The target is a restriction endonuclease domain-containing protein from Streptomonospora. Its binding site spans helices, strands and loops, mixing nonpolar side chains with charged ones.

Target sequence: MDYIKGIISLVGAEGAEIPAYSRGVRGEPAGGLPEGYRRLVEELGGFVVDGVVAVMPPESVLLYERSHDPRLAGSERRVTVDDGYAMKLGPRRGDEEIDHDRMQKWAEARVENGWSIFWEYSQPETRIVVTDYFEYFVYPMQPDEFLYKLLTRRLDCRPLIDADWPGERFEAAFL

The starting binder has 80 residues, with an N-terminal loop and two helices: KKRFKNSDEVLKELLEEDKETLKKHEEELEELEEELEKADPKDKEEVEKLKYQIEYTIGRIFRTEEMIPFLILVIIKRKQ

Predicted starting complex, target first:
């Protein structure tokens, strides 16, 4: 599946001219850029879909690569959320340990509570982490796969998917 | 026509939304902190509830603050 072609079709971006500042990949964070993100922003840059999901352009990702919740700064490499406020992992459940020192924000969902979307860059396989810093949802996939499955309702992603959104057609804007 | 837009208006709306959201959460935090100061320290349930709500609100402030500089940078670069 070519997820990037799918995203381009969903948002109607065929042949769009994307500003160079939005597509630039200068420098890299310590863990590098996941291939699914690199290819996505090379084609589309930063963009927002329906005013709901904003994909950060590479310069912004690099600027905020250490942008972690201050309450999590200096934490152990692993975080366990107590059972009174259950840690909710994505469709893949297991002994999930989230290393806040190795996550980078690359997108944001602008729904009521606000949800940050990271990748965990130190893992052999990319994991996407969706969180409001109290609940965590984990998806073992590249950013392009995550975004495509989110927009087509092929994820179990309760924070971002409801009866109204995502729909079948999307409006997107450059960032 | 294309649905993928170059929209300065969308960027400005997003920035204004984030500024308003930030102000709202900062006011909420201030109110919660005042309530915690007035709370009976022996009422453990109320104190823990307020502390949880304060932490939650701080998290919302932090997330909103992450987005504002990003949007400003995009707006500045689009003017160049």

All structures and binding outcomes here are computer predictions, not measurements. Each trial mutates the parent, the best binder so far.

## Trial 1: T21K

Binding is evaluated for T21K, which is predicted to help. Thr21, in the binder's first helix, has no lasting target contact, whereas lysine hydrogen-bonds to the backbone of target Val111. Binder Lys24 also gains a salt bridge with target Glu112. Lysine's reach probably helps fasten the helix to this loop. T21K is kept.

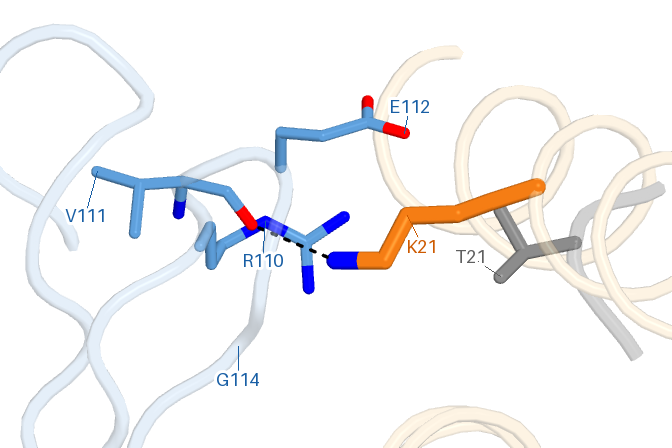
T21K near target Arg110, Val111 and Glu112, with the old side chain gray, the new one orange and target residues blue. In every panel, a dashed line is a polar contact in that particular model; the text goes by what most predictions agree on, which may be fewer bonds.

## Trial 2: R3Q+L14I+Y56K

Judged against the parent, R3Q+L14I+Y56K confers diminished predicted binding. In the binder's loop, Arg3 hydrogen-bonds to the backbone of target Ser9, Leu10, Phe170 and Ala172; glutamine only grazes the target. Ile14, in the first helix, loses leucine's contact with target Val48. Lys56, in the second, gives up tyrosine's hydrogen bonds to target Asn113 and Asp132. Any of these losses could matter.

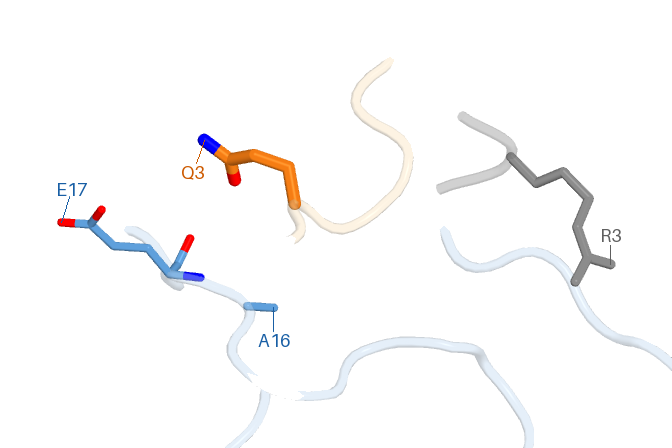
R3Q near target Ala16 and Glu17, with the old binder overlaid on the new pose.

## Trial 3: K24R+Y56K+R60K

K24R+Y56K+R60K is predicted to leave the design a better binder. Arg24 preserves the salt bridge with target Glu112. Lys56 trades tyrosine's hydrogen bonds for a salt bridge with target Asp132, still touching target Phe134. Lys60 rests against target Asn113 without arginine's hydrogen bond. Charge pairing plausibly helps, but no mutation is isolated, and Y56K also appears in trial 2. All three are kept.

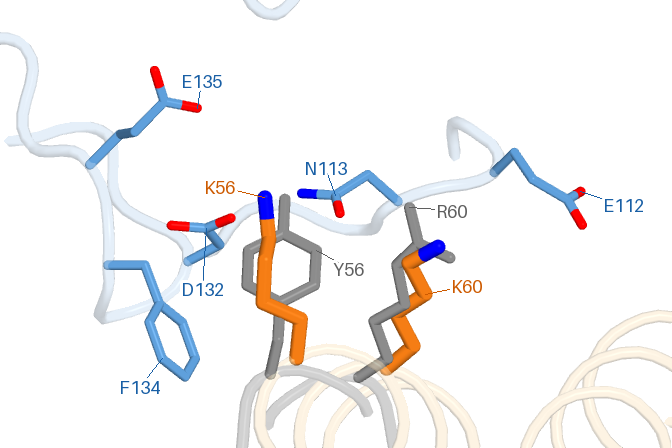
Y56K and R60K near target Glu112, Asn113, Asp132 and Phe134.

## Trial 4: R63G

Against the target, R63G makes for a worse binder in the prediction. From the second helix, Arg63 hydrogen-bonds to the backbone of target Asn113, Gly114 and Asp132. Glycine has no side chain to bridge these loops and tends to destabilize helices, so both effects may contribute.

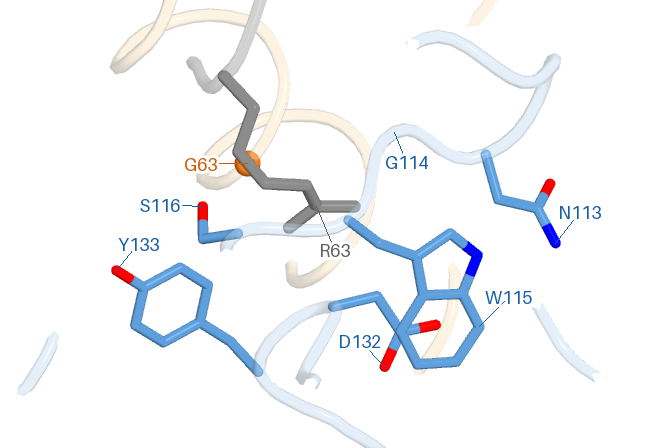
R63G near target Asn113, Gly114, Asp132 and Tyr133.

## Trial 5: L36Y

If the binder undergoes L36Y, its complex is expected to form about as readily. Neither side chain at this first-helix position holds a target contact, which probably explains the indifference. The parent stays.

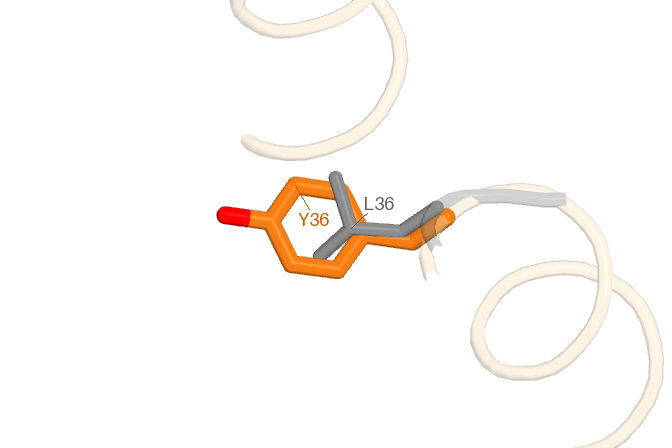
L36Y, with no target residue close enough to be drawn.

## Trial 6: R24H

R24H is evaluated next and is predicted to hurt binding. Arg24 forms a salt bridge with target Glu112, which histidine scarcely reaches. Histidine is shorter and mostly uncharged, so it likely suits this carboxylate less well. A new bridge from binder Lys60 to the same glutamate apparently does not compensate.

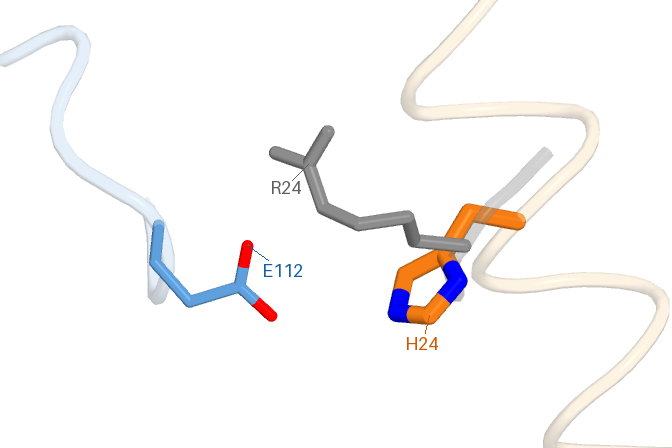
R24H beside target Glu112.

## Trial 7: F4H+L14F+K60A

Compared with the parent, F4H+L14F+K60A confers weaker predicted binding. Binder Phe4 lies among target Val11, Ala13, Leu44, Phe47 and Phe174. Histidine keeps only Phe174 of these, while hydrogen-bonding to the backbone of target Gly12 and Ala172. Phe14 adds contact with target Gly51, and Ala60 nearly loses target Asn113. Binder Lys21 also loses its bonds to the target backbone. The cost cannot be assigned to one mutation.

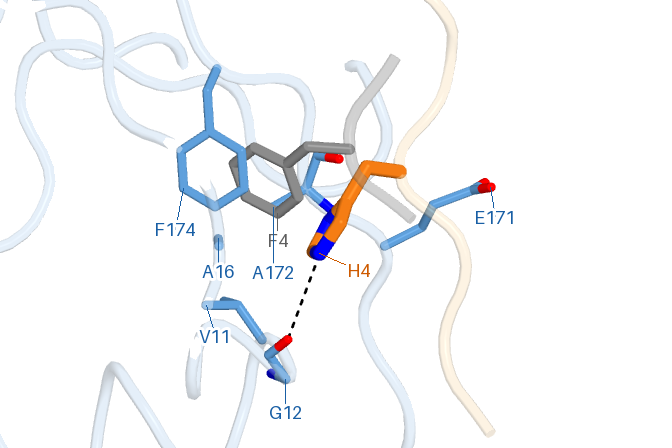
F4H near target Val11, Gly12, Ala172 and Phe174, with the old binder overlaid on the new pose.

## Trial 8: F62Y+R63M+F70I

F62Y+R63M+F70I is predicted to leave the design a far poorer binder. All three lie in the second helix. Tyr62 keeps target Asp69 and gains Leu72, but loses His68, Pro70 and Arg71. Met63 touches target Gly114 but cannot donate arginine's hydrogen bonds. Ile70 gains target Tyr64 while losing Pro57 and Leu175. The change at 63 is a suspect, given trial 4, though altered packing may add to the large drop.

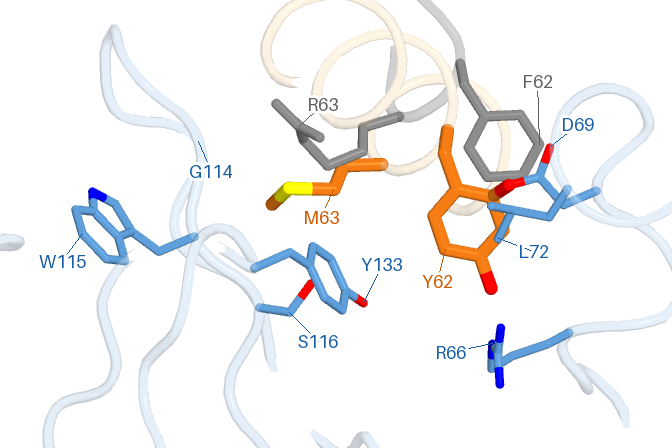
R63M and F62Y near target Asp69, Leu72, Gly114 and Tyr133.

## Trial 9: R3A+F4L+K56E

R3A+F4L+K56E makes for a worse binder, as modelled. Ala3 loses the backbone hydrogen bond to target Gly12, and Leu4 retains only target Phe174 from phenylalanine's nonpolar surroundings. Glu56 loses target Asp132 and Phe134, plausibly because it repels the aspartate that lysine attracts. The individual effects remain unresolved.

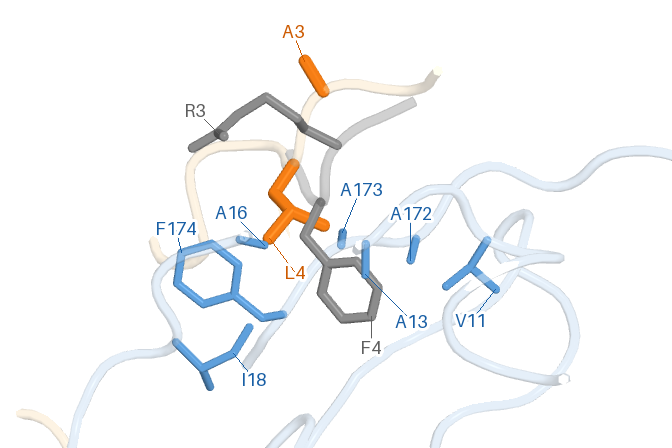
F4L and R3A near target Val11, Ala13, Ala16 and Phe174.

## Trial 10: L11I

With L11I, the complex is expected to form more readily. In the parent's first helix, Leu11 only brushes target Phe174 and Leu175, whereas isoleucine settles against Leu175. Its branching close to the backbone may fit this surface better. Binder Arg3 also regains its backbone bond with target Ala172, though that happens in trial 5 without benefit. L11I is kept.

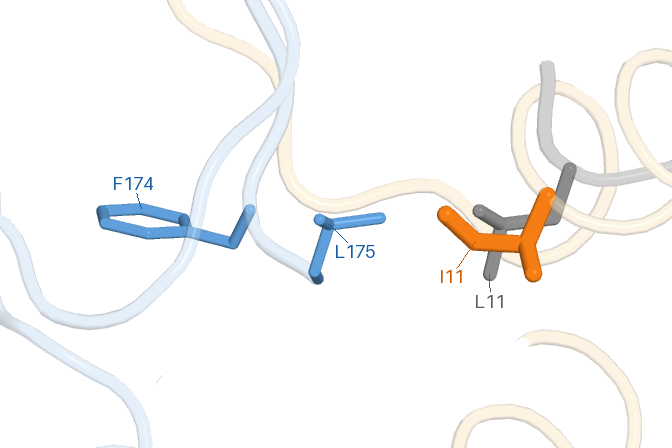
L11I beside target Phe174 and Leu175.

## Trial 11: R78M

On evaluation, R78M is predicted neither to help nor to hurt. Near the binder's C-terminus, Arg78 lies against target Tyr21 and hydrogen-bonds to it. Methionine keeps only the packing, suggesting the bond is dispensable. Binder Ile11 also loses target Leu175, so that contact may not fully explain trial 10. The parent stays.

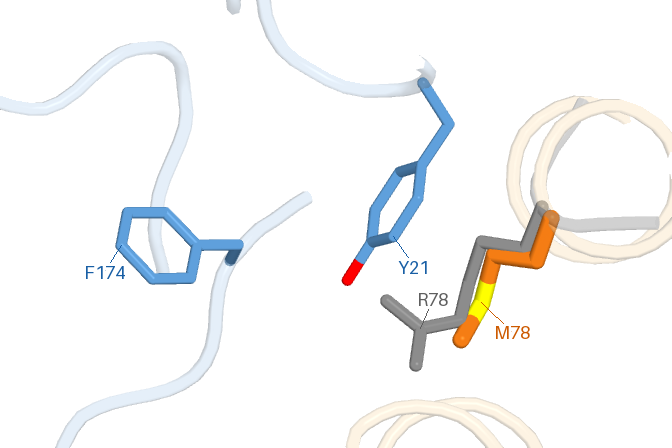
R78M near target Tyr21 and Phe174.

## Trial 12: R63H

Judged against the parent, R63H confers diminished predicted binding. Histidine contacts target Glu108, Gly114 and Trp115, hydrogen-bonding to the Trp115 backbone, but loses arginine's bonds to target Asn113, Gly114 and Asp132. As with glycine and methionine, the replacement seems to lack the reach and multiple donors needed to span both loops.

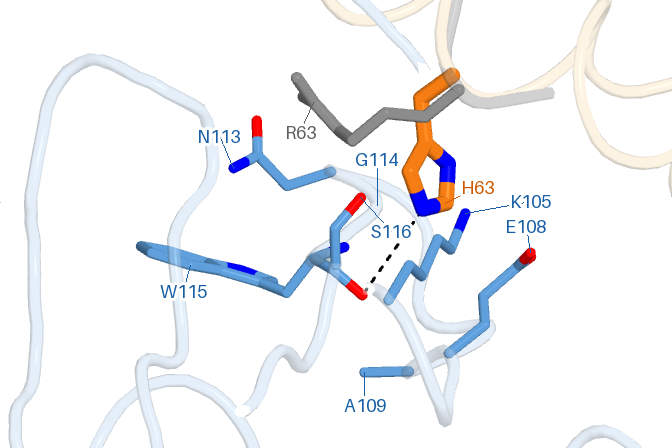
R63H near target Glu108, Asn113, Gly114 and Trp115.

## Trial 13: E55F

E55F is predicted to leave the design a poorer binder. Glu55, in the second helix, lies against target Phe134. Phenylalanine keeps that contact and adds target Tyr85, so the contacts do not explain the decline.

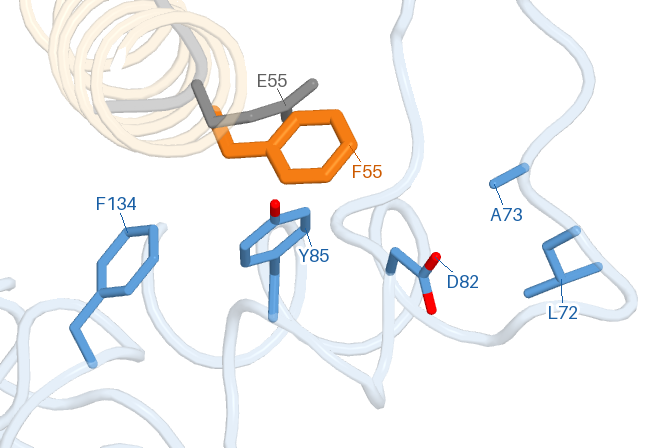
E55F near target Tyr85 and Phe134.

## Trial 14: S7D+L14F+K51E

Against the target, S7D+L14F+K51E makes for a far worse binder in the prediction. Binder positions 7 and 51 have no lasting target contact before or after. Phe14 again adds target Gly51 to Val48 and Arg110, and binder Lys21 again loses its bond to the Arg110 backbone. The ring may crowd this region, or the added negative charge may be unfavorable, but neither idea is tested alone.

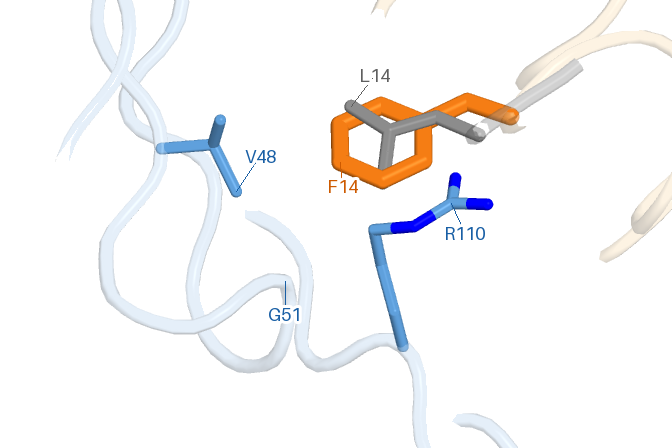
L14F near target Val48, Gly51 and Arg110.

## Trial 15: E33K

If the binder undergoes E33K, its complex is expected to form about as readily. Neither residue at this first-helix position engages the target, so the charge reversal is probably too remote to matter. The parent stays.

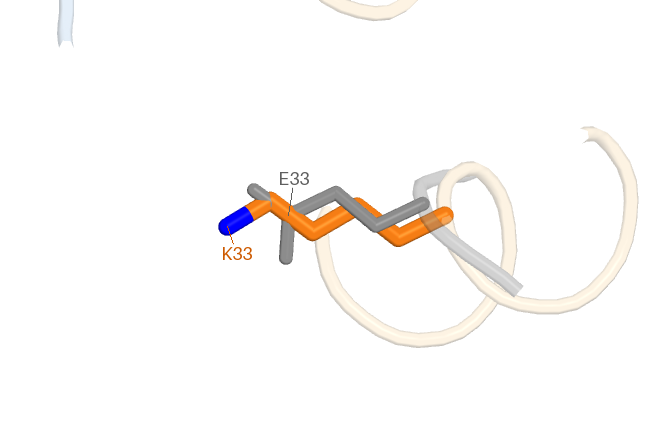
E33K, with no target residue near enough to be shown.

## Trial 16: F4H

Evaluated alone, F4H is predicted neither to help nor to hurt. Histidine abandons phenylalanine's extensive nonpolar contacts and only skims target Val11 and Gly12. New hydrogen bonds from binder Ser7 and Arg78 to the backbone of target Phe174 may compensate. This cautions against blaming F4H for trial 7. The parent stays.

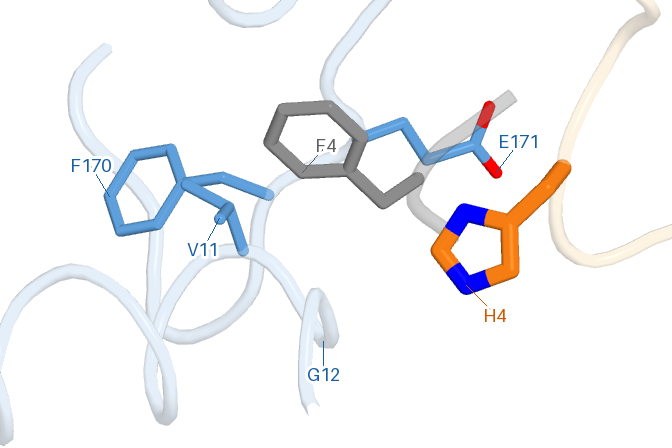
F4H near target Val11 and Gly12, with the old binder overlaid on the new pose.

## The resulting design

The best design comes from trial 10 and carries L11I+T21K+K24R+Y56K+R60K. Its interface is modelled with confidence, and its predicted binding is far better than the starting binder's.

Final sequence: KKRFKNSDEVIKELLEEDKEKLKRHEEELEELEEELEKADPKDKEEVEKLKYQIEKTIGKIFRTEEMIPFLILVIIKRKQ

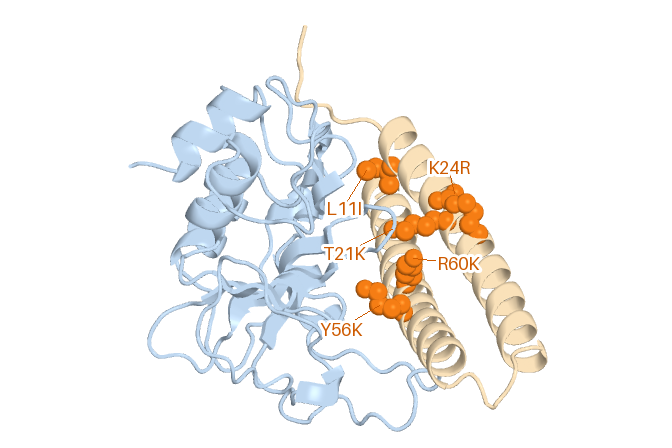
The final complex, with the target pale blue, the binder pale orange and side chains that differ from the start as orange spheres.

## What the target wants

The predictions favor long, positively charged side chains facing the target loops around Arg110 to Gly114 and Asp132. Single mutations support binder Lys21 and Arg63 as donors to the target backbone, and Arg24 as a partner for target Glu112. Binder Lys56 pairs with target Asp132, although its evidence comes only from combinations.

Among nonpolar contacts, the predictions favor isoleucine at binder position 11, beside target Leu175. Binder Leu14, Phe62 and Phe70 supply further packing, and Arg3 bonds to the target backbone, but none is tested alone. Binder Phe4 is replaceable by histidine despite its many contacts, and positions 33, 36 and 78 tolerate the mutations tried.

The predictions disfavor shortening binder Arg24 or Arg63 and placing phenylalanine at 55. More tentatively, they argue against phenylalanine at 14 and an acidic residue at 56.